# Nanobody replacements against an ASCH domain-containing protein

The nanobody covered a surface of an ASCH domain-containing protein made of loops and short stretches of strand and helix, where hydrophobic side chains lay among acidic ones. All structures and effects on binding described here came from computation, and none was measured.

Target sequence: MAKKTKEAKNELYLVLTKEWFDKILSGEKKEEYRDFTDFYITRLGVIDKEGDLVDTKKYDTIRFQLGYAPEAPKMIVKCEDVIIEHDEDAGDVLTSENCNFVIVLGEILEKINC

Starting nanobody: EVQLVESGGGLVQPGGSLRLSCAASGFTGIILVMAWYRQAPGKGRELVAGILGRIVINYADSVKGRFTISRDNAKNTLYLQMNSLRPEDTAVYYCAAASLLEFLRGGGDHWGQGTLVTVSS

Structure prediction before any mutation:
Amino acid sequence: MAKKTKEAKNELYLVLTKEWFDKILSGEKKEEYRDFTDFYITRLGVIDKEGDLVDTKKYDTIRFQLGYAPEAPKMIVKCEDVIIEHDEDAGDVLTSENCNFVIVLGEILEKINC
Amino acid sequence: EVQLVESGGGLVQPGGSLRLSCAASGFTGIILVMAWYRQAPGKGRELVAGILGRIVINYADSVKGRFTISRDNAKNTLYLQMNSLRPEDTAVYYCAAASLLEFLRGGGDHWGQGTLVTVSS
Repeated sequence: MAKKTKEAKNELYLVLTKEWFDKILSGEKKEEYRDFTDFYITRLGVIDKEGDLVDTKKYDTIRFQLGYAPEAPKMIVKCEDVIIEHDEDAGDVLTSENCNFVIVLGEILEKINC
Repeated sequence: EVQLVESGGGLVQPGGSLRLSCAASGFTGIILVMAWYRQAPGKGRELVAGILGRIVINYADSVKGRFTISRDNAKNTLYLQMNSLRPEDTAVYYCAAASLLEFLRGGGDHWGQGTLVTVSS
């Protein structure tokens, strides 16, 4: 009898280049950035029925994958938070180009083919 | 046609409070970005506070802890609660807004006409 342990886990899946994958794997990189685009608003934002951005999604983990090969290296990393930042040095007027999502990384929970 | 109408400005003594409002109308899509800017005489315009949807994303350093940006549940009115006002807060305050599409394409913020705030003895 299967134990009832399976709530749908809130896991974010991201594919990285080698440079960024290795920096996260080594522990050097503690934050992952994504542009403020329609694609990432859907994946990282909470949109209500009226279409308003009301929060960021609360992921439990991020699955990082190095490239697209079937046996690509992967790691499962704790997601501490997803926040939105404005880069004040980029200008005083808010634009999609000077706002971004920041995925705050915790500990590496699992490594696969690394 | 898109309109933004600010209100709530006026003359106030140092240490006082004001609440600014900005009513938005005429948008055909969701209003993603709303923000307050200000321009003091002889100075450039500066971002005071910004909100994306319902997420506050910025306060100018000079106003942190004194000003609060907020937006009503209907999403068509933006507020700025200004406490502990100082003479250097004297400026014309402008509301700006953009729909999701306008924000993502990189242009076309809509602006109000401004409301004057004067902080003086």

Numbering runs sequentially along each chain and follows no antibody scheme. In the starting model, the binder's CDR2 lay against target L53, V54, D55 and I84, while CDR3 reached target F36 to D38 and L94 to S96. Framework residues Y37 and L47 met target V93 and L94. Each candidate carried replacements in the binder and was compared with the reference, the best design up to that point.

## 1. L32A, V33N, F103L and R105G

Predicted binding by this candidate trailed far behind that of the starting design, which remained the reference. Binder F103 had rested against target F36, L94, T95 and S96, whereas L32 and V33 had only grazed the target and R105 had made no lasting contact. The candidate could not be placed reliably. Losing the aromatic ring was a plausible cause, though it was not tested alone.

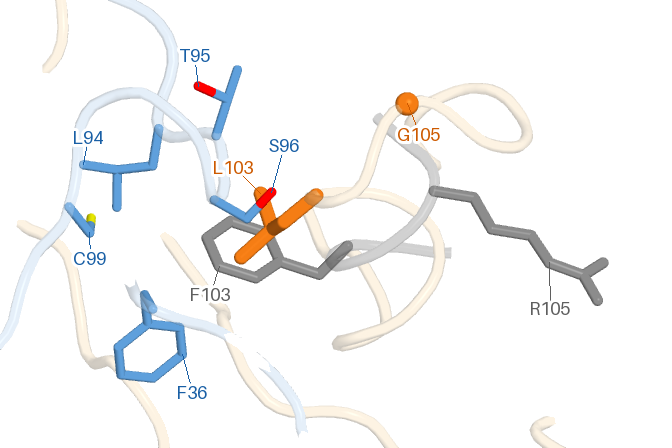
F103L and R105G are laid onto the earlier pose near target F36, L94 and S96, with old side chains gray, new ones orange and target residues blue. Each close-up shows one of several predicted models, with close polar atoms joined by dashes; a bond that most other predictions lack is treated as absent in the text.

## 2. D109L

Relative to the reference, D109L strengthened the modelled association. The CDR3 aspartate had only brushed target V93 and L94, while leucine packed against V93, probably suiting this nonpolar spot better than a charged group did. Elsewhere, binder Y37 gained a hydrogen bond to the backbone of target D92, and binder L104 gained contact with target F36 and I41. D109L was carried forward.

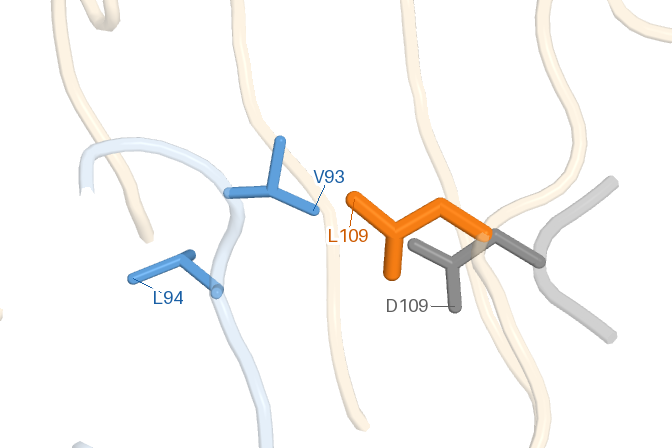
D109L is shown beside target V93 and L94.

## 3. G53M, I55T, F103Y and R105N

Scoring these replacements suggested much poorer binding, and they were dropped. No dependable pose emerged. In the reference, binder I55 had lain against target L53, V54 and D55, and binder F103 against the patch around target F36. Both positions received a hydroxyl group, which may have been costly to bury. Binder G53, which had skimmed target L53, also gained bulk.

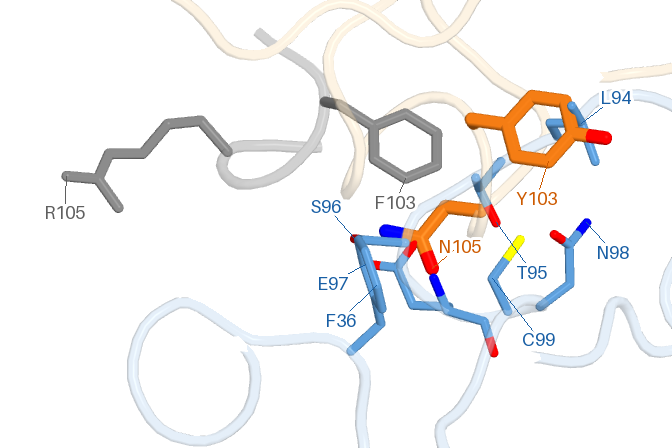
F103Y and R105N are overlaid on the earlier pose near target F36 and L94 to C99.

## 4. I30L, I31L, L52I and L104G

Applied to the reference, this set was predicted to disfavor binding and was not kept. Binder L104 had packed against target F36, D38 and I41, whereas glycine offered only a backbone hydrogen bond to D38. Binder L109 also lost its packing on target V93. These losses apparently outweighed the gains, which included binder I52 reaching target C99, binder L30 settling on target D52, and salt bridges from binder R54 and R71 to that aspartate.

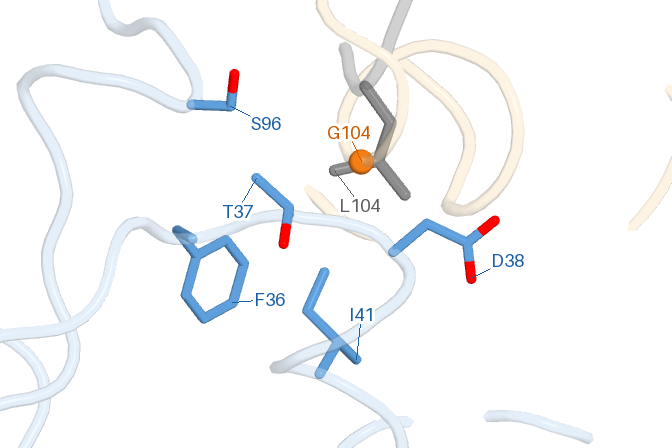
L104G is shown with target F36, T37, D38 and I41.

## 5. F103M

The calculation indicated that F103M might make the binder far less potent, so the reference stood. Phenylalanine had contacted target F36, L94, T95 and S96, with its backbone hydrogen-bonded to S96. With methionine, the complex could not be modelled confidently. Since methionine is also hydrophobic, the site probably depended on the flat, rigid shape of the ring.

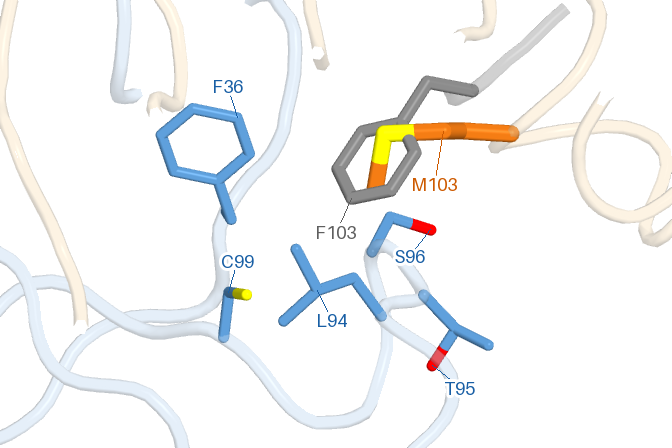
F103M is superimposed on the earlier pose among target F36, L94, T95 and S96.

## 6. L52F

The L52F variant's computed binding paralleled that of the reference, and leucine was retained. Both side chains packed against target F36 from CDR2, and phenylalanine also reached target C99. There seemed to be room for a ring here, but the added contact brought no clear benefit.

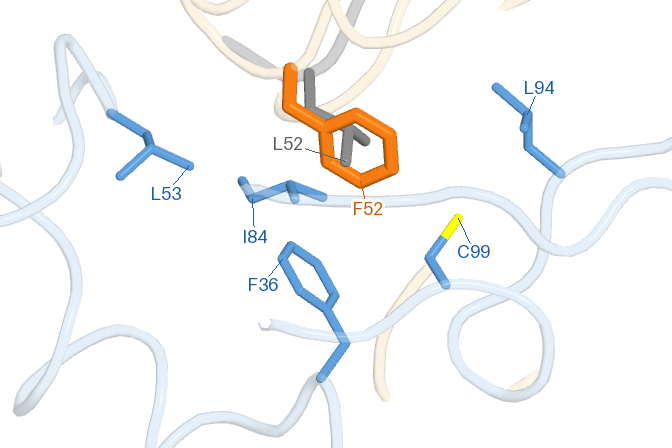
L52F is shown near target F36, L53 and C99.

## 7. I30L, G50R, F103N and L109D

Modelled binding by this candidate fell far short of the reference, and it was discarded. It had no trustworthy pose. F103N removed the ring beside target F36, and L109D returned a charge to the position beside target V93. G50R put a long, charged side chain where glycine had just touched target L94. Any of these could have contributed.

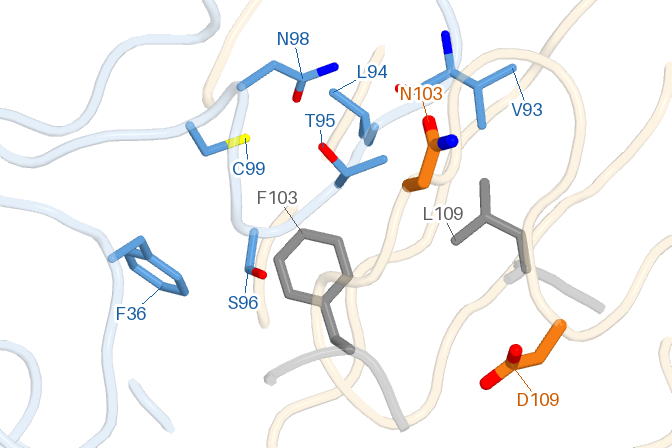
F103N and L109D are laid onto the earlier pose near target F36, V93 and L94.

## 8. V33I and L109Y

Together, V33I and L109Y weakened the predicted association, and neither was kept. Binder I33 touched target L94 as lightly as valine had. Binder Y109 still packed against target V93 and added a hydrogen bond to the L94 backbone. Binder R54 gained a salt bridge to target D52, while binder D61 approached the similarly charged target E88. These contacts did not clearly explain the decline.

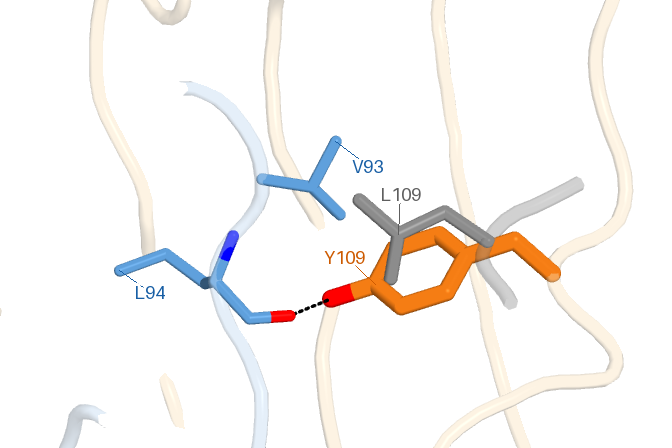
L109Y is shown beside target V93 and L94.

## 9. V33L and N58S

Scoring V33L with N58S suggested better binding, and both entered the reference. In CDR1, the longer leucine packed against target L94, which valine had scarcely reached. Binder S58 rested on target H86, giving up asparagine's hydrogen bond to it. Fuller hydrophobic contact with target L94 was a likely benefit, although the pair was not separated. The gain came despite binder D61 moving near target E88.

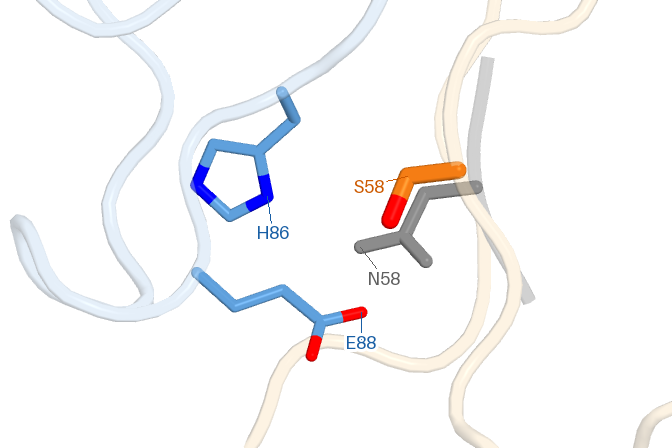
N58S is shown with target H86 and E88.

## 10. R54Y, V56P, S99T and G108P

These replacements favored binding in the model, and all four were carried forward. Binder Y54 kept arginine's backbone hydrogen bond to target L53 and its contact with V54, and added packing against D52. The other three made no persistent contact, though the prolines may have stiffened their loops.

Target D52 also gained contact with binder I30, and target D92 gained a hydrogen bond from the backbone of binder L47. Meanwhile, binder Y37 lost its hold on target V93 and L94, and binder I57 its packing on L94. No single replacement could be credited.

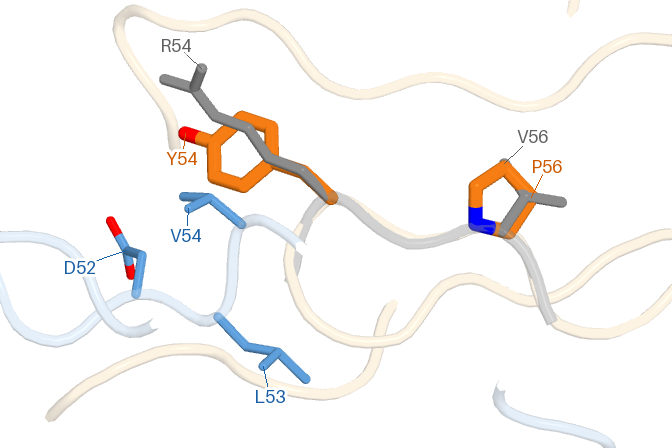
R54Y and V56P are shown near target D52, L53 and V54.

## 11. I55P

I55P was predicted to leave the binder much less potent and was rejected. Isoleucine had covered target L53, V54 and D55, and the proline variant found no convincing pose. Proline has less reach and constrains the backbone, so it may have disturbed both this packing and the neighboring hydrogen bond from binder Y54.

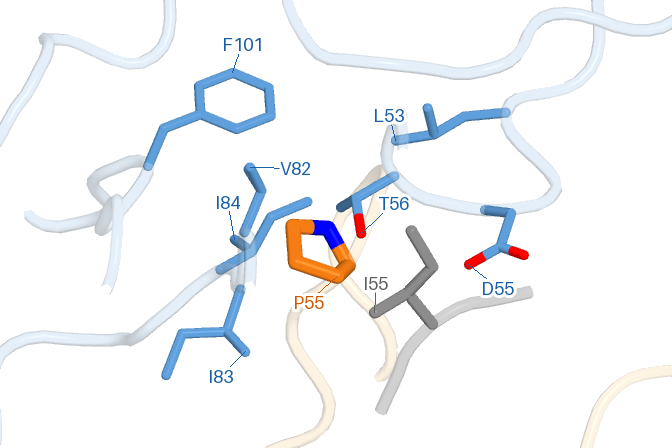
I55P is overlaid on the earlier pose near target L53, D55 and I84.

## 12. I55L and S58L

In predicted binding, the I55L and S58L variant underperformed the reference, which stayed in place. Binder L55 still met target L53, V54 and D55, and binder L58 still met target H86. With the same partners before and after, the contacts left the loss unexplained.

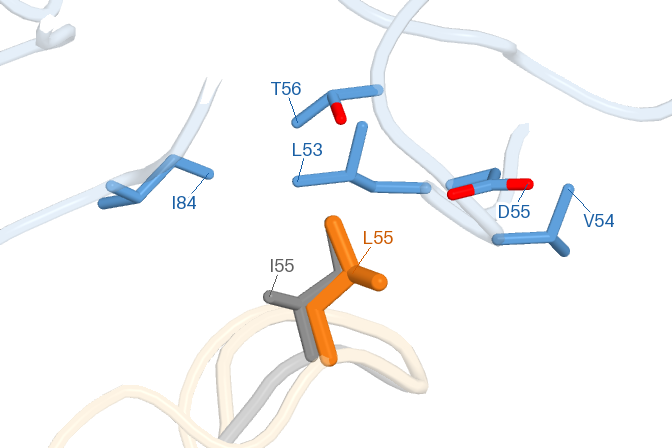
I55L is shown against target L53, V54 and D55.

## 13. I30R, Y54R, S58N and G107V

Computed binding by this candidate lagged far behind the reference, and it was set aside. Binder R30 hydrogen-bonded to the backbone of target E50, but neither it nor R54 kept the earlier packing on target D52. Binder N58 stayed against target H86. Several contacts with target L94 returned, while binder L47 lost its hydrogen bond to target D92. Reduced contact with the two aspartates may have mattered.

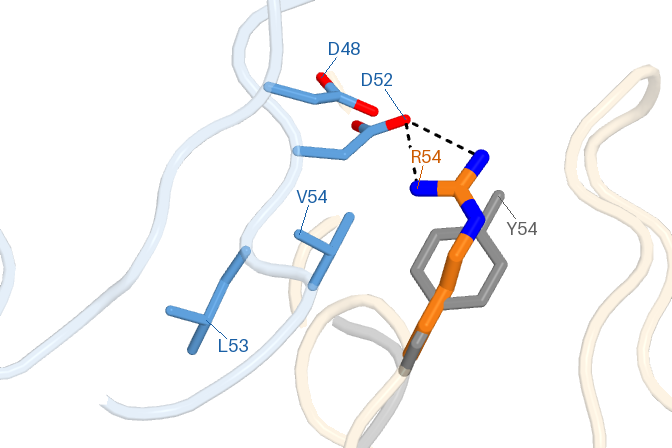
Y54R is shown with target D48, D52, L53 and V54.

## 14. I55R

I55R greatly weakened the expected association, leaving the reference unchanged. Isoleucine had fitted against target L53, V54 and D55, but the arginine variant could not be positioned with confidence. Despite the nearby aspartate, this site appeared to prefer a compact hydrophobic side chain to a long, positive one.

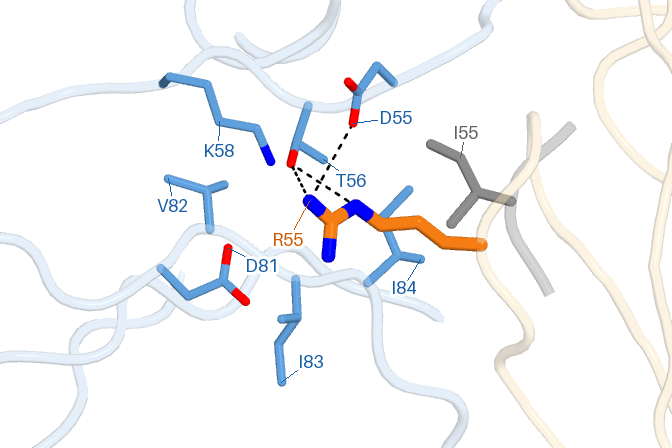
I55R is superimposed on the earlier pose near target D55, K58, D81 and I84.

## 15. L33F and L52V

Scoring L33F with L52V pointed to far poorer binding, and neither was adopted. Binder F33 still contacted target L94 and binder V52 still contacted target F36, but binder L47 lost both its packing and its hydrogen bond at target D92. Enlarging one side chain while shrinking the other may have changed how the nanobody sat.

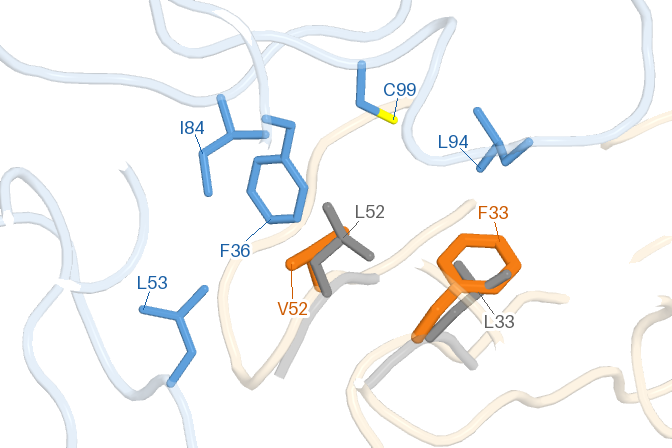
L52V and L33F are shown among target F36, L53, I84 and L94.

## 16. I30Y and L33G

This pair strongly disfavored binding in the calculation and was dropped. Binder G33 no longer reached target L94, and binder Y30 kept target G51 but lost D52. Binder L32 came away from target F36, and binder L47 from target D92. Renewed contacts from binder Y37 and I57 around target L94 apparently could not compensate.

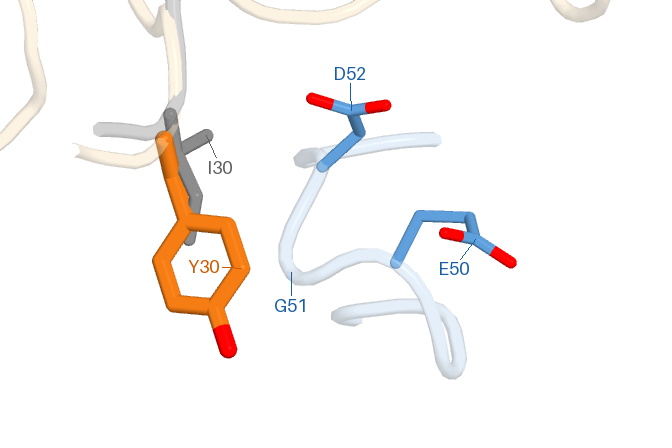
I30Y is shown beside target E50, G51 and D52.

## 17. I30V, G50F, I55P and L100H

The model suggested that these replacements could make the binder far less potent, so none was kept. No reliable pose was found. Binder I30 had lain on target G51 and D52, while G50 and L100 had made only glancing contacts. I55P, facing target L53 to D55, had already caused a large predicted loss alone and could have accounted for this one.

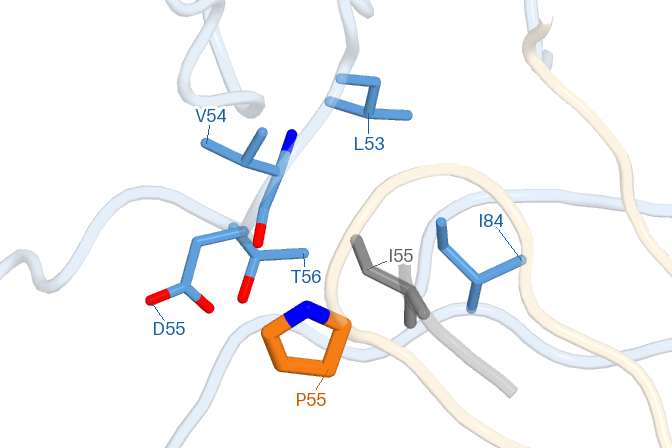
I55P is shown with target L53, V54, D55 and I84.

## 18. I57V

The I57V variant's predicted binding roughly matched the reference, which was retained. Valine packed against target I84 as isoleucine had, and binder F103 regained contact with target L94. The extra carbon of isoleucine seemed to contribute little here.

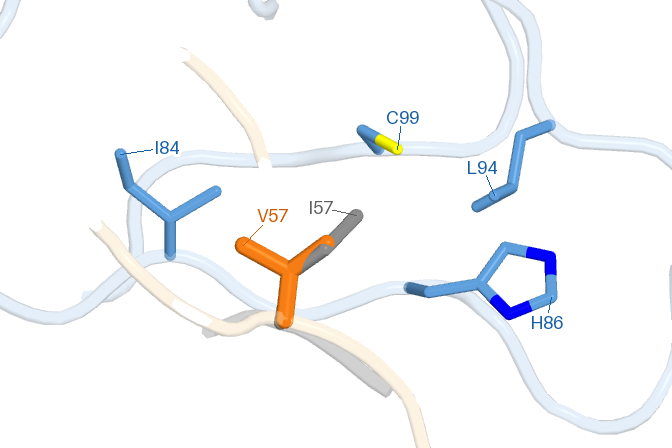
I57V is shown near target I84, H86 and L94.

## The resulting design

The best design was candidate 10, carrying V33L, R54Y, V56P, N58S, S99T, G108P and D109L. Its predicted binding was far better than that of the starting nanobody, and its interface was modelled with moderate confidence.

Final sequence: EVQLVESGGGLVQPGGSLRLSCAASGFTGIILLMAWYRQAPGKGRELVAGILGYIPISYADSVKGRFTISRDNAKNTLYLQMNSLRPEDTAVYYCAAATLLEFLRGGPLHWGQGTLVTVSS

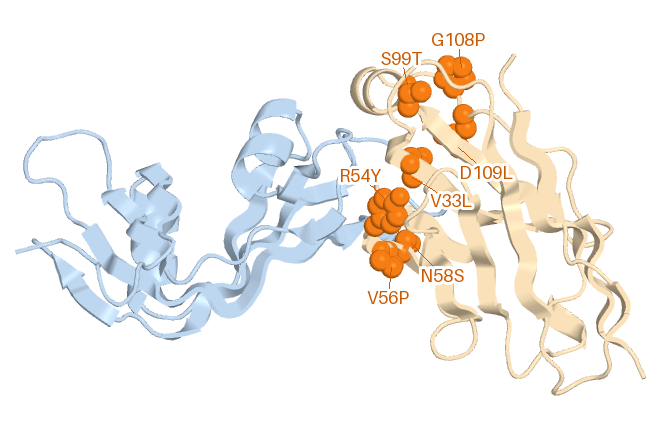
The final complex is shown with the target pale blue, the binder pale orange and side chains that differ from the start as orange spheres.

## What the predictions favored

The clearest preferences were for phenylalanine at binder position 103, against target F36, T95 and S96, and isoleucine at 55, against target L53 to D55. Every candidate that altered either fared worse, and F103M, I55P and I55R each did so alone.

Combined replacements also supported leucine at binder 33 against target L94, leucine at 104 near target D38, and tyrosine at 54 over target D52 and V54, with its backbone bonded to L53. Leucine outdid aspartate at binder 109, although its contact with target V93 was not prominent in the final model. Binder 52 accepted leucine or phenylalanine, and 57 accepted isoleucine or valine. Framework Y37 and L47 held target D92, and loss of the L47 hydrogen bond repeatedly accompanied large predicted declines.

Overall, the predictions favored well-fitted hydrophobic side chains, even near acidic target residues. They argued against replacing binder I55 or F103, cutting L33 or L104 down to glycine, or giving up packing in exchange for salt bridges.